# Fitting a nanobody to an EVE domain

The surface our nanobody covers is mostly loops, bordered by a little helix and strand, and it mixes charged side chains with exposed backbone. It belongs to our target, an EVE domain-containing protein from Alphaproteobacteria.

The target: MAFWLVKSEPEAFSWAQQLDHGVEPWTGVRNYQARNNLSAMKNGDLALFYHSVSEKRIVGVVEVVREAYPDPTAEDPRWVCVDVKAMGAFAHPVSLADIKADPALAEMALLKQSRLSVAPVTETEFRHLTQIGGWTRP

The starting nanobody: EVQLVESGGGVVQPGGSLRLSCAASGFTLSLYIMAWYRQAAGIERELIASISRYGTTNYVDSVKGRFTISRDNSENTMYLQMNSLRAEDTGLYYCARIAEIDLIIEYWGQGTLVTVSS

Folding the sequences together gives this model.
Amino acid sequence: MAFWLVKSEPEAFSWAQQLDHGVEPWTGVRNYQARNNLSAMKNGDLALFYHSVSEKRIVGVVEVVREAYPDPTAEDPRWVCVDVKAMGAFAHPVSLADIKADPALAEMALLKQSRLSVAPVTETEFRHLTQIGGWTRP
Amino acid sequence: EVQLVESGGGVVQPGGSLRLSCAASGFTLSLYIMAWYRQAAGIERELIASISRYGTTNYVDSVKGRFTISRDNSENTMYLQMNSLRAEDTGLYYCARIAEIDLIIEYWGQGTLVTVSS
């Protein structure tokens, strides 16, 4: 089981919309590193759902339920998407500011590659964030 | 072939109204973030309004309450209703298609000119 962080601008596609629909394709990735990270995902992997730009906080967890396939919103077949399922909200969303202030999270890809929309997260980082965010697997 | 064609620009007096259209072909408009950008002379294009796949709208502060973005999925067309127009709204108006997650502007229209003058 691997762990990830996926970014979405909430005015484009929000956690509330993810939760309402249950399962959603993660379309619109157009960066090669992010695309390669999607291609590495396996069914059952967990991802932190991060609200970017205006909010800058982790708000929930999604599970990968369909491994990488061609992104139907792309004319170029090199772009891929995965399907993700809502797996519950953080009781206490964790802000970028909180992450920056936490020495246990200092090596997170979120901090080192601020423009990367799909990033790896270590198991230790994931457990730490879910603990402080008050998330438990449903 | 992906195309975006703007129309509806023109000359209007301050306080007047215009409705811009962006006709899309080669793709289903409602599956993307669609946006209106404005370019005044000597200035870079600026985002003024957007509509998400789910219909969530966003506006820059200078147009809030005056402009309304909308779409008609049956006609594959996006609109910008512009009310209470001001001289500062003068510019070339572009529609754009934006990839949802990475927020990449993938296609632009040709632009339609709006002139607000007395």

CDR3 lies along target residues 26 to 31, CDR2 faces the target's Gln17, His21 and Glu24, and CDR1 reaches its Ala12 and Thr73. Numbering is sequential along each chain, following no antibody scheme. Mutations are always in the nanobody, and each variant is made from, and compared with, the best design so far, called the reference. All structures and binding changes here are computed predictions, not observations.

1. Ser52Ala/Tyr54Glu/Tyr107Ile comes out behind the starting design in the prediction. In CDR2, Tyr54 rests against the target's Phe13, Gln17 and His21 and hydrogen-bonds to its Glu24. Glutamate loses the Phe13 contact and that bond, and brings one acid near another, a plausible cost. Ala52 still meets target Ala12, while Ile107 in CDR3 gives up a faint touch on target Glu75.

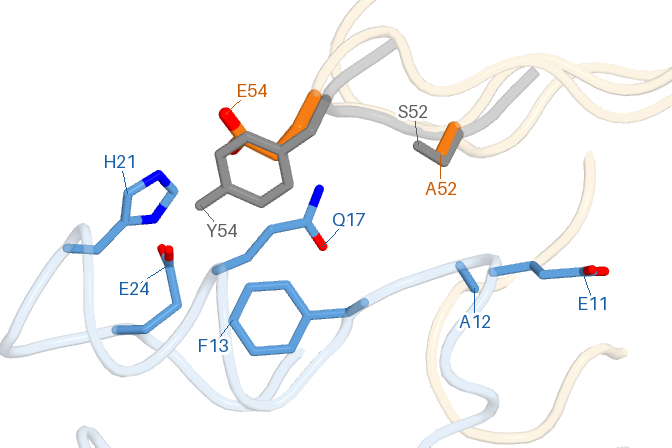
Tyr54Glu and Ser52Ala near target Ala12, Phe13 and Glu24, with old side chains gray, new ones orange and target residues blue. Here and below, any dashes link polar atoms that lie close in one sampled model; the text counts only contacts that most of the models share.

2. Tyr32His/Ser52Asn comes out ahead in the prediction and becomes the reference. In CDR1, His32 stays against target Thr73 but loses tyrosine's bond to its backbone. Where Ser52 simply touched target Ala12, the longer asparagine adds hydrogen bonds to the target's Glu11 and Ala12 backbone and to its Gln17. That network may explain the gain, though the binder's Arg97, Glu100 and Tyr107 also pick up bonds.

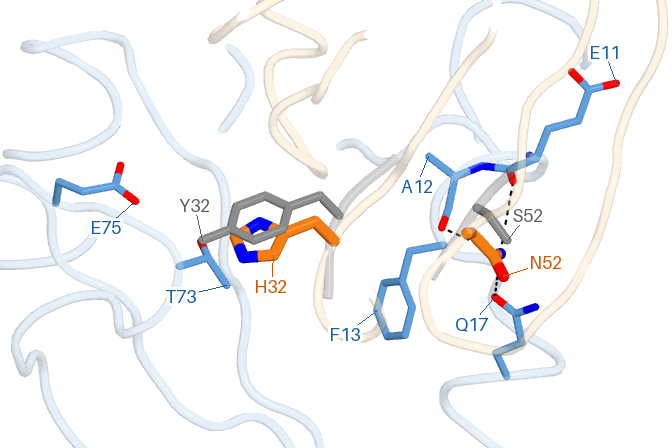
Ser52Asn and Tyr32His with target Glu11, Ala12, Gln17 and Thr73.

3. With His32Asn/Ala99Lys, the prediction puts the design far behind. No reliable binding arrangement emerges, so we have only the old contacts to go on. His32 leans on target Thr73, and Ala99 in CDR3 sits close against target Gly28, where a long, positive lysine might be crowded and repelled by the target's Arg30.

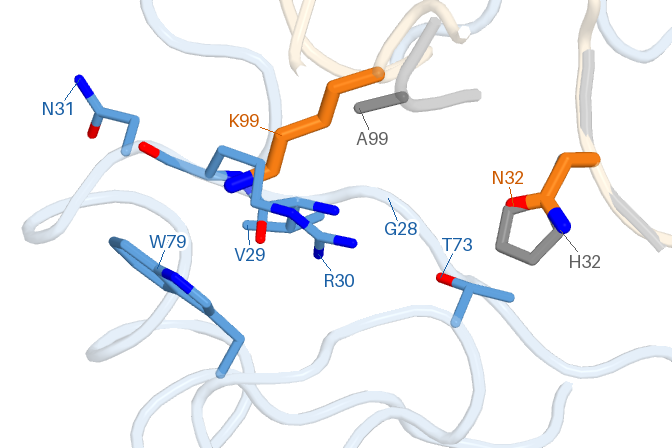
Ala99Lys and His32Asn, laid onto the reference pose, near target Gly28, Arg30 and Thr73.

4. Ile101Thr/Tyr107Ile moves ahead in the prediction, and we keep both mutations. In CDR3, Ile101 could only nestle against the target loop. Threonine is also branched but carries a hydroxyl, and it hydrogen-bonds to target Trp26 and the Thr27 backbone, while its own backbone pairs with target Gly28. These bonds probably outweigh the ones lost from the binder's positions 97, 100 and 107.

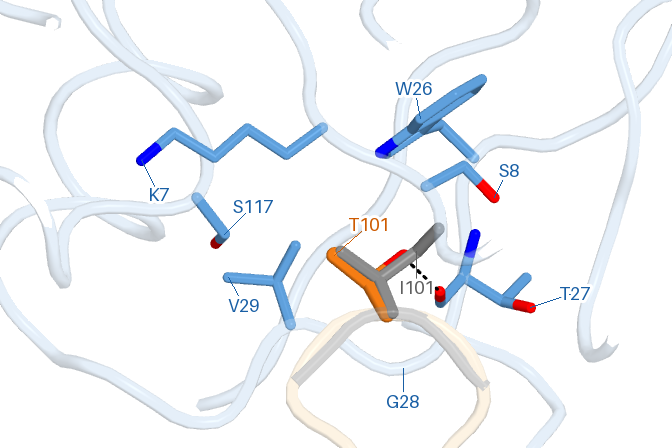
Ile101Thr among target Trp26, Thr27, Gly28 and Val29.

5. Leu31Ser/Leu103Ile/Ile107Tyr lands far behind in the prediction. The nanobody sits differently: Leu103 in CDR3 lay against target Glu9, whereas Ile103 makes a backbone hydrogen bond to the target's Lys100. Ser31 loses a glancing contact with target Thr73, and Tyr107 finds no lasting partner. Branching nearer the backbone at 103 may disturb the loop, but that change is not isolated.

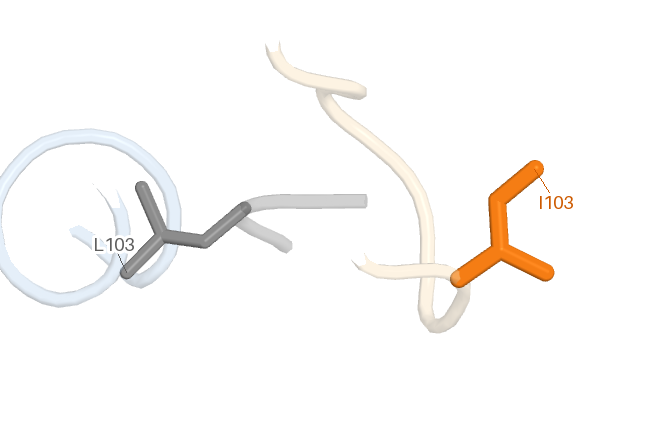
Leu103Ile, with the reference laid onto the variant's pose and no target residue close enough to draw.

6. The prediction places Ile33Leu/Glu100Gln/Ile105Val ahead, making it the reference. Leu33 in CDR1 still meets target Ala12, Gln100 in CDR3 still meets target Phe13, and position 105 remains without a steady contact. The binder even loses Asn52's bond to target Glu11 and most of Ile104's contact with target Arg30. The contacts don't explain the gain, although shedding a negative charge near an acidic target loop might help.

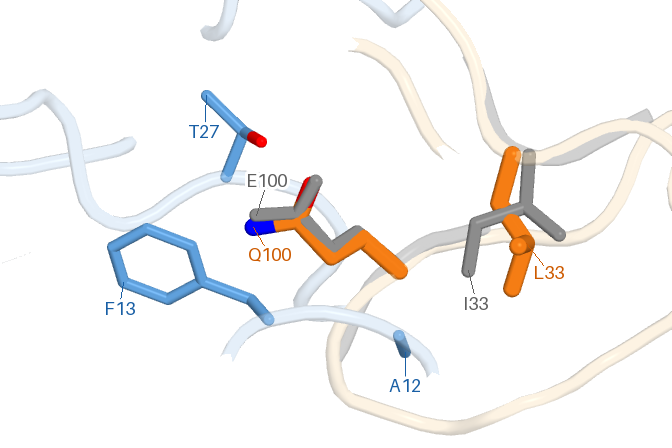
Glu100Gln and Ile33Leu beside target Ala12, Phe13 and Thr27.

7. Tyr54Thr/Glu106Asp comes out far behind in the prediction. Asp106 in CDR3 preserves glutamate's salt bridge to target Arg30, so suspicion falls on position 54. Threonine bonds to target Gln17 but cannot cover the ring's patch or reach target Glu24. The binder's Asn52 and Thr56 also lose their bonds to Gln17, and Thr101 its bond to target Trp26.

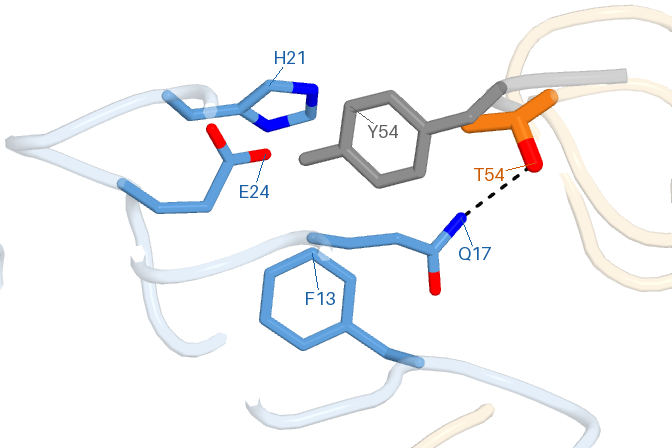
Tyr54Thr with target Phe13, Gln17, His21 and Glu24.

8. For Leu31Asp/Thr56Val/Ile104Trp, the predicted result is far behind the reference. Trp104 makes fuller contact with target Arg30, and position 31 still just grazes target Thr73. In CDR2, valine matches threonine's shape but lacks its hydroxyl, and the bond to target Gln17 disappears. That is a likely cost, though the added charge or bulk could contribute.

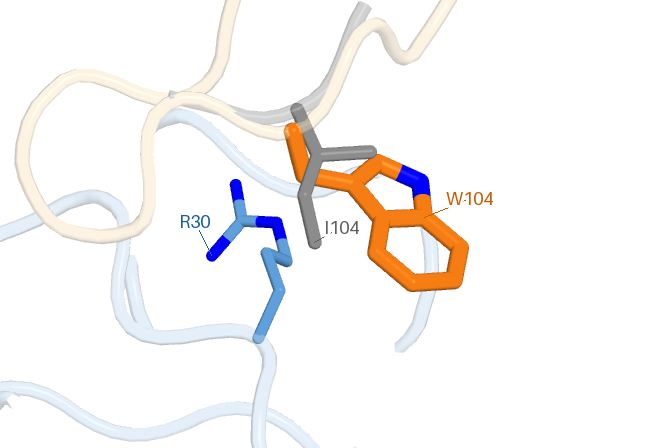
Ile104Trp next to target Arg30.

9. His32Tyr/Asp102Gly falls far behind in the prediction, with no dependable placement on the target. Tyr32 was already accommodated beside target Thr73 at the start, which points toward position 102 in CDR3. Asp102 pairs its backbone with target Gly28, touches Val29, and hydrogen-bonds to the target's Arg30 and Asn31 backbone and Ser117. Glycine removes the carboxylate and probably loosens the loop.

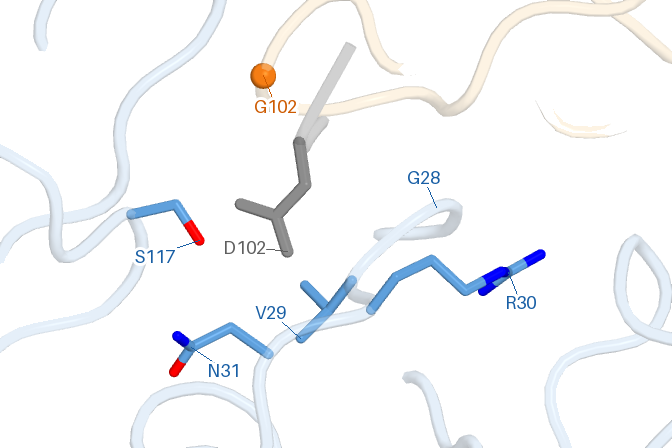
Asp102Gly, laid onto the reference pose, by target Arg30, Asn31 and Ser117.

10. Phe27His/Glu106Arg is predicted to come out behind by a wide margin. Glu106's salt bridge to target Arg30 gives way to two positive charges side by side, the likeliest cause. The nanobody shifts, and although His27 in CDR1 meets target Glu75 more fully and other contacts form, Ala99 leaves target Gly28 and Gln100 leaves target Phe13.

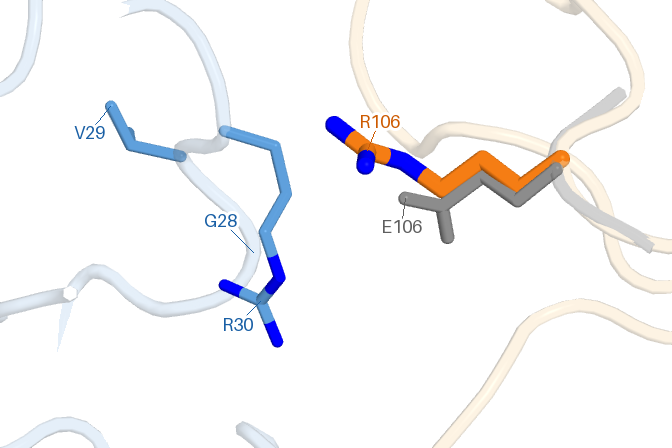
Glu106Arg near target Arg30, with the reference laid onto the variant's pose.

11. Phe27Asn/Tyr54Asn/Asp102Tyr ends up far behind in the prediction, and its binding geometry is uncertain. Phe27 only brushed target Glu75, so the other mutations seem more consequential. One removes the ring covering target Phe13 and His21, and the other puts a bulky ring where a compact acid bonded to the target's backbone.

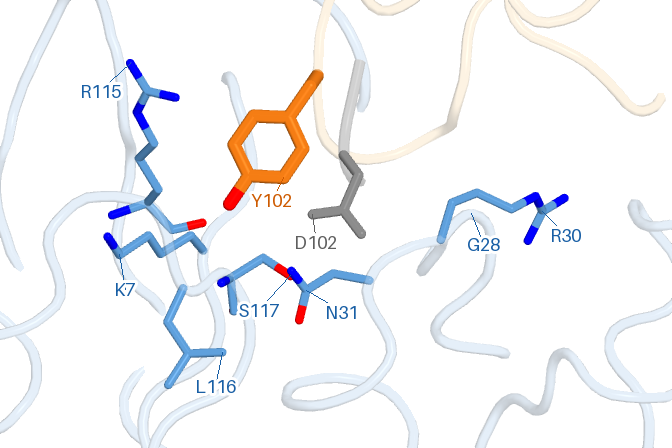
Asp102Tyr, laid onto the reference pose, near target Arg30, Asn31, Arg115 and Ser117.

12. The prediction leaves Gln100Ile/Asp102Arg/Glu106Trp far behind, without a trustworthy complex. Arginine at 102 donates hydrogen bonds where aspartate accepted them, and tryptophan at 106 cannot form the salt bridge. Both plausibly suit the surroundings of target Arg30 poorly. What Ile100 does at target Phe13 cannot be separated out.

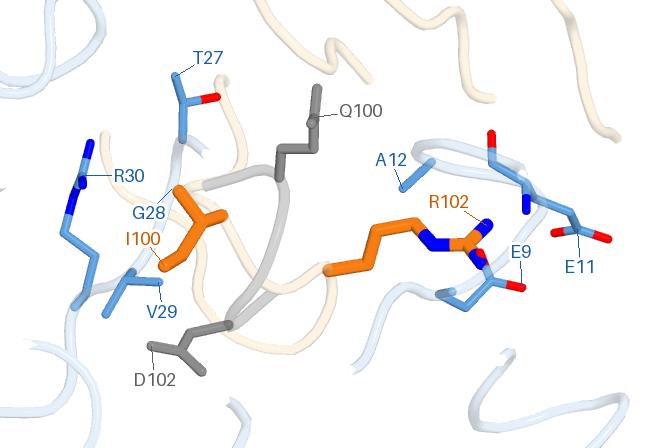
Gln100Ile and Asp102Arg, laid onto the reference pose, with target Ala12, Gly28 and Arg30.

13. Gln100Val/Glu106Arg comes out far behind in the prediction and settles into no convincing position. Valine may alter the fit that Gln100 had against target Phe13. Since variant 10 shares Arg106 and also suffers, repulsion from target Arg30 is the simpler reading.

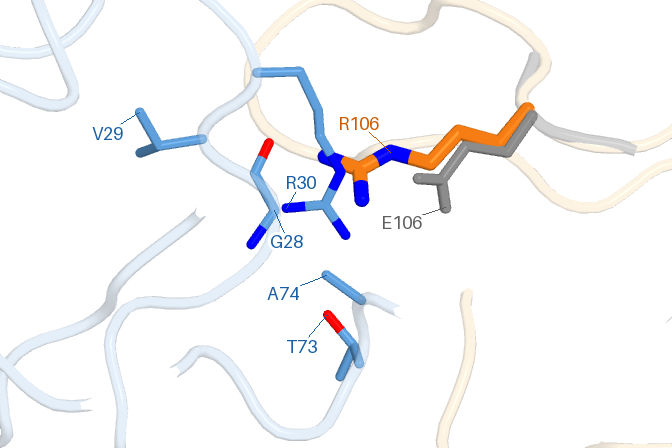
Glu106Arg, laid onto the reference pose, near target Arg30 and Thr73.

14. Tyr54Phe/Arg97Tyr drops far behind in the prediction. Its new contacts are too uncertain to read, but phenylalanine lacks the hydroxyl that bonded to target Glu24, and tyrosine at the base of CDR3 cannot replace Arg97's salt bridge to target Glu75. Either loss could matter.

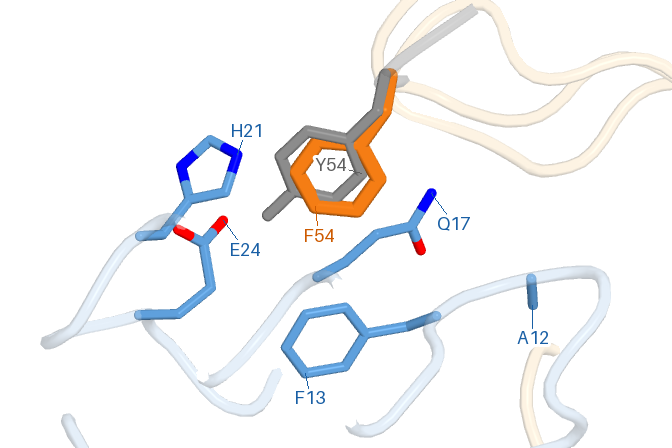
Tyr54Phe beside target Phe13, Gln17, His21 and Glu24.

15. With Leu33Met/Asp102Gln, the design comes out far behind in the prediction. Met33 keeps target Ala12 and adds Glu11, but Gln102, longer and uncharged, trades aspartate's whole network for faint touches on target Arg115 and Ser117. Neighboring Thr101 loses its bonds to target Trp26 and Gly28, suggesting that aspartate helps seat this stretch of CDR3.

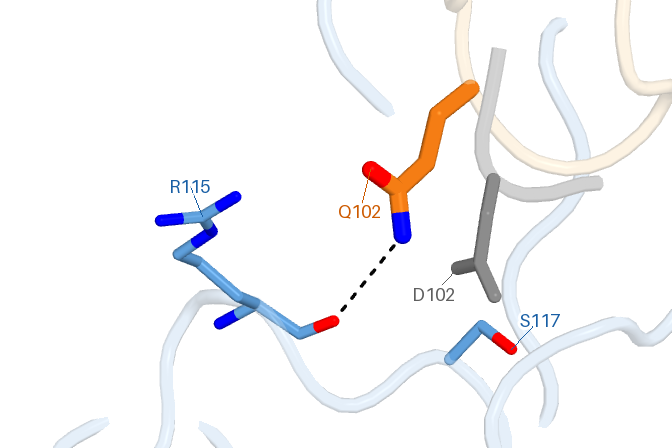
Asp102Gln near target Arg115 and Ser117, with the reference laid onto the variant's pose.

16. Leu31Ile/Arg97Gln/Asp102Met trails far behind in the prediction, with no well-defined way of binding. Leu31 hardly met target Thr73. More probably, the damage comes from removing Arg97's charge opposite target Glu75, from offering the target's polar backbone a greasy methionine at 102, or from both.

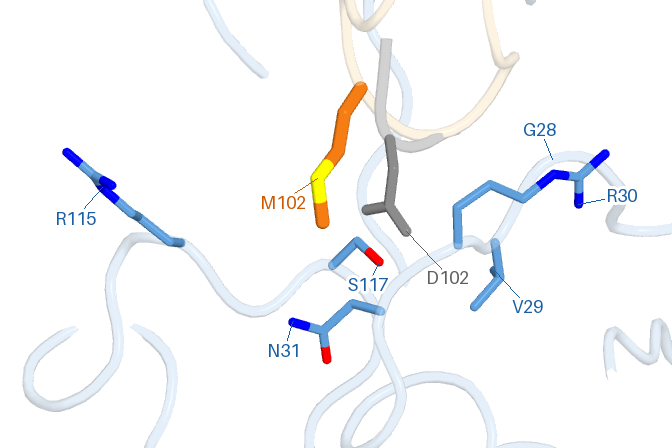
Asp102Met, laid onto the reference pose, by target Arg30, Asn31 and Ser117.

17. Phe27His/Tyr54Pro/Thr101Ser comes out behind in the prediction. Ser101 retains a hydroxyl and all of threonine's contacts, and position 27 still skims target Glu75. Pro54 keeps target Phe13 and Gln17 but loses His21 and Glu24, which may account for the setback even as Asn52 regains its bond to the target's Glu11 backbone.

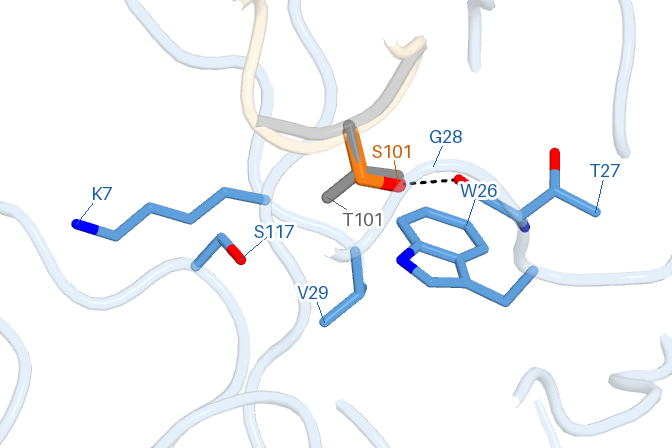
Thr101Ser among target Trp26, Thr27, Gly28 and Val29.

The best design overall is variant 6, carrying Tyr32His/Ile33Leu/Ser52Asn/Glu100Gln/Ile101Thr/Ile105Val/Tyr107Ile. It comes out far ahead of the start in the prediction, with a confidently modelled interface.

Its sequence: EVQLVESGGGVVQPGGSLRLSCAASGFTLSLHLMAWYRQAAGIERELIASINRYGTTNYVDSVKGRFTISRDNSENTMYLQMNSLRAEDTGLYYCARIAQTDLIVEIWGQGTLVTVSS

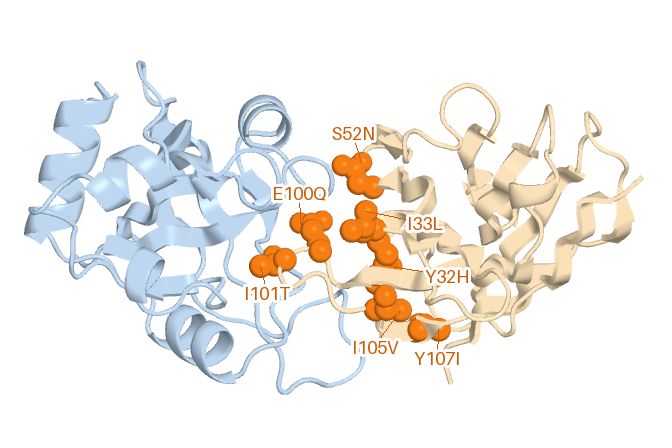
The whole final complex, with the target pale blue, the binder pale orange and side chains that differ from the start as orange spheres.

So what does this target want? The predictions favor a CDR3 that meets the target's exposed loop backbone with short polar side chains, threonine at 101 and aspartate at 102. Around these they favor complementary charges, with Arg97 facing target Glu75 and Glu106 facing target Arg30. In CDR2 they favor Tyr54, which supplies both a ring and a hydroxyl, with Asn52 and Thr56 bonding to target Gln17.

They disfavor designs that replace the binder's Asp102, Tyr54 or Arg97, or bring positive charge near target Arg30, and extra nonpolar contact does not rescue variants that lose hydrogen bonds. Because every variant combines mutations, each of these preferences remains an inference from the pattern.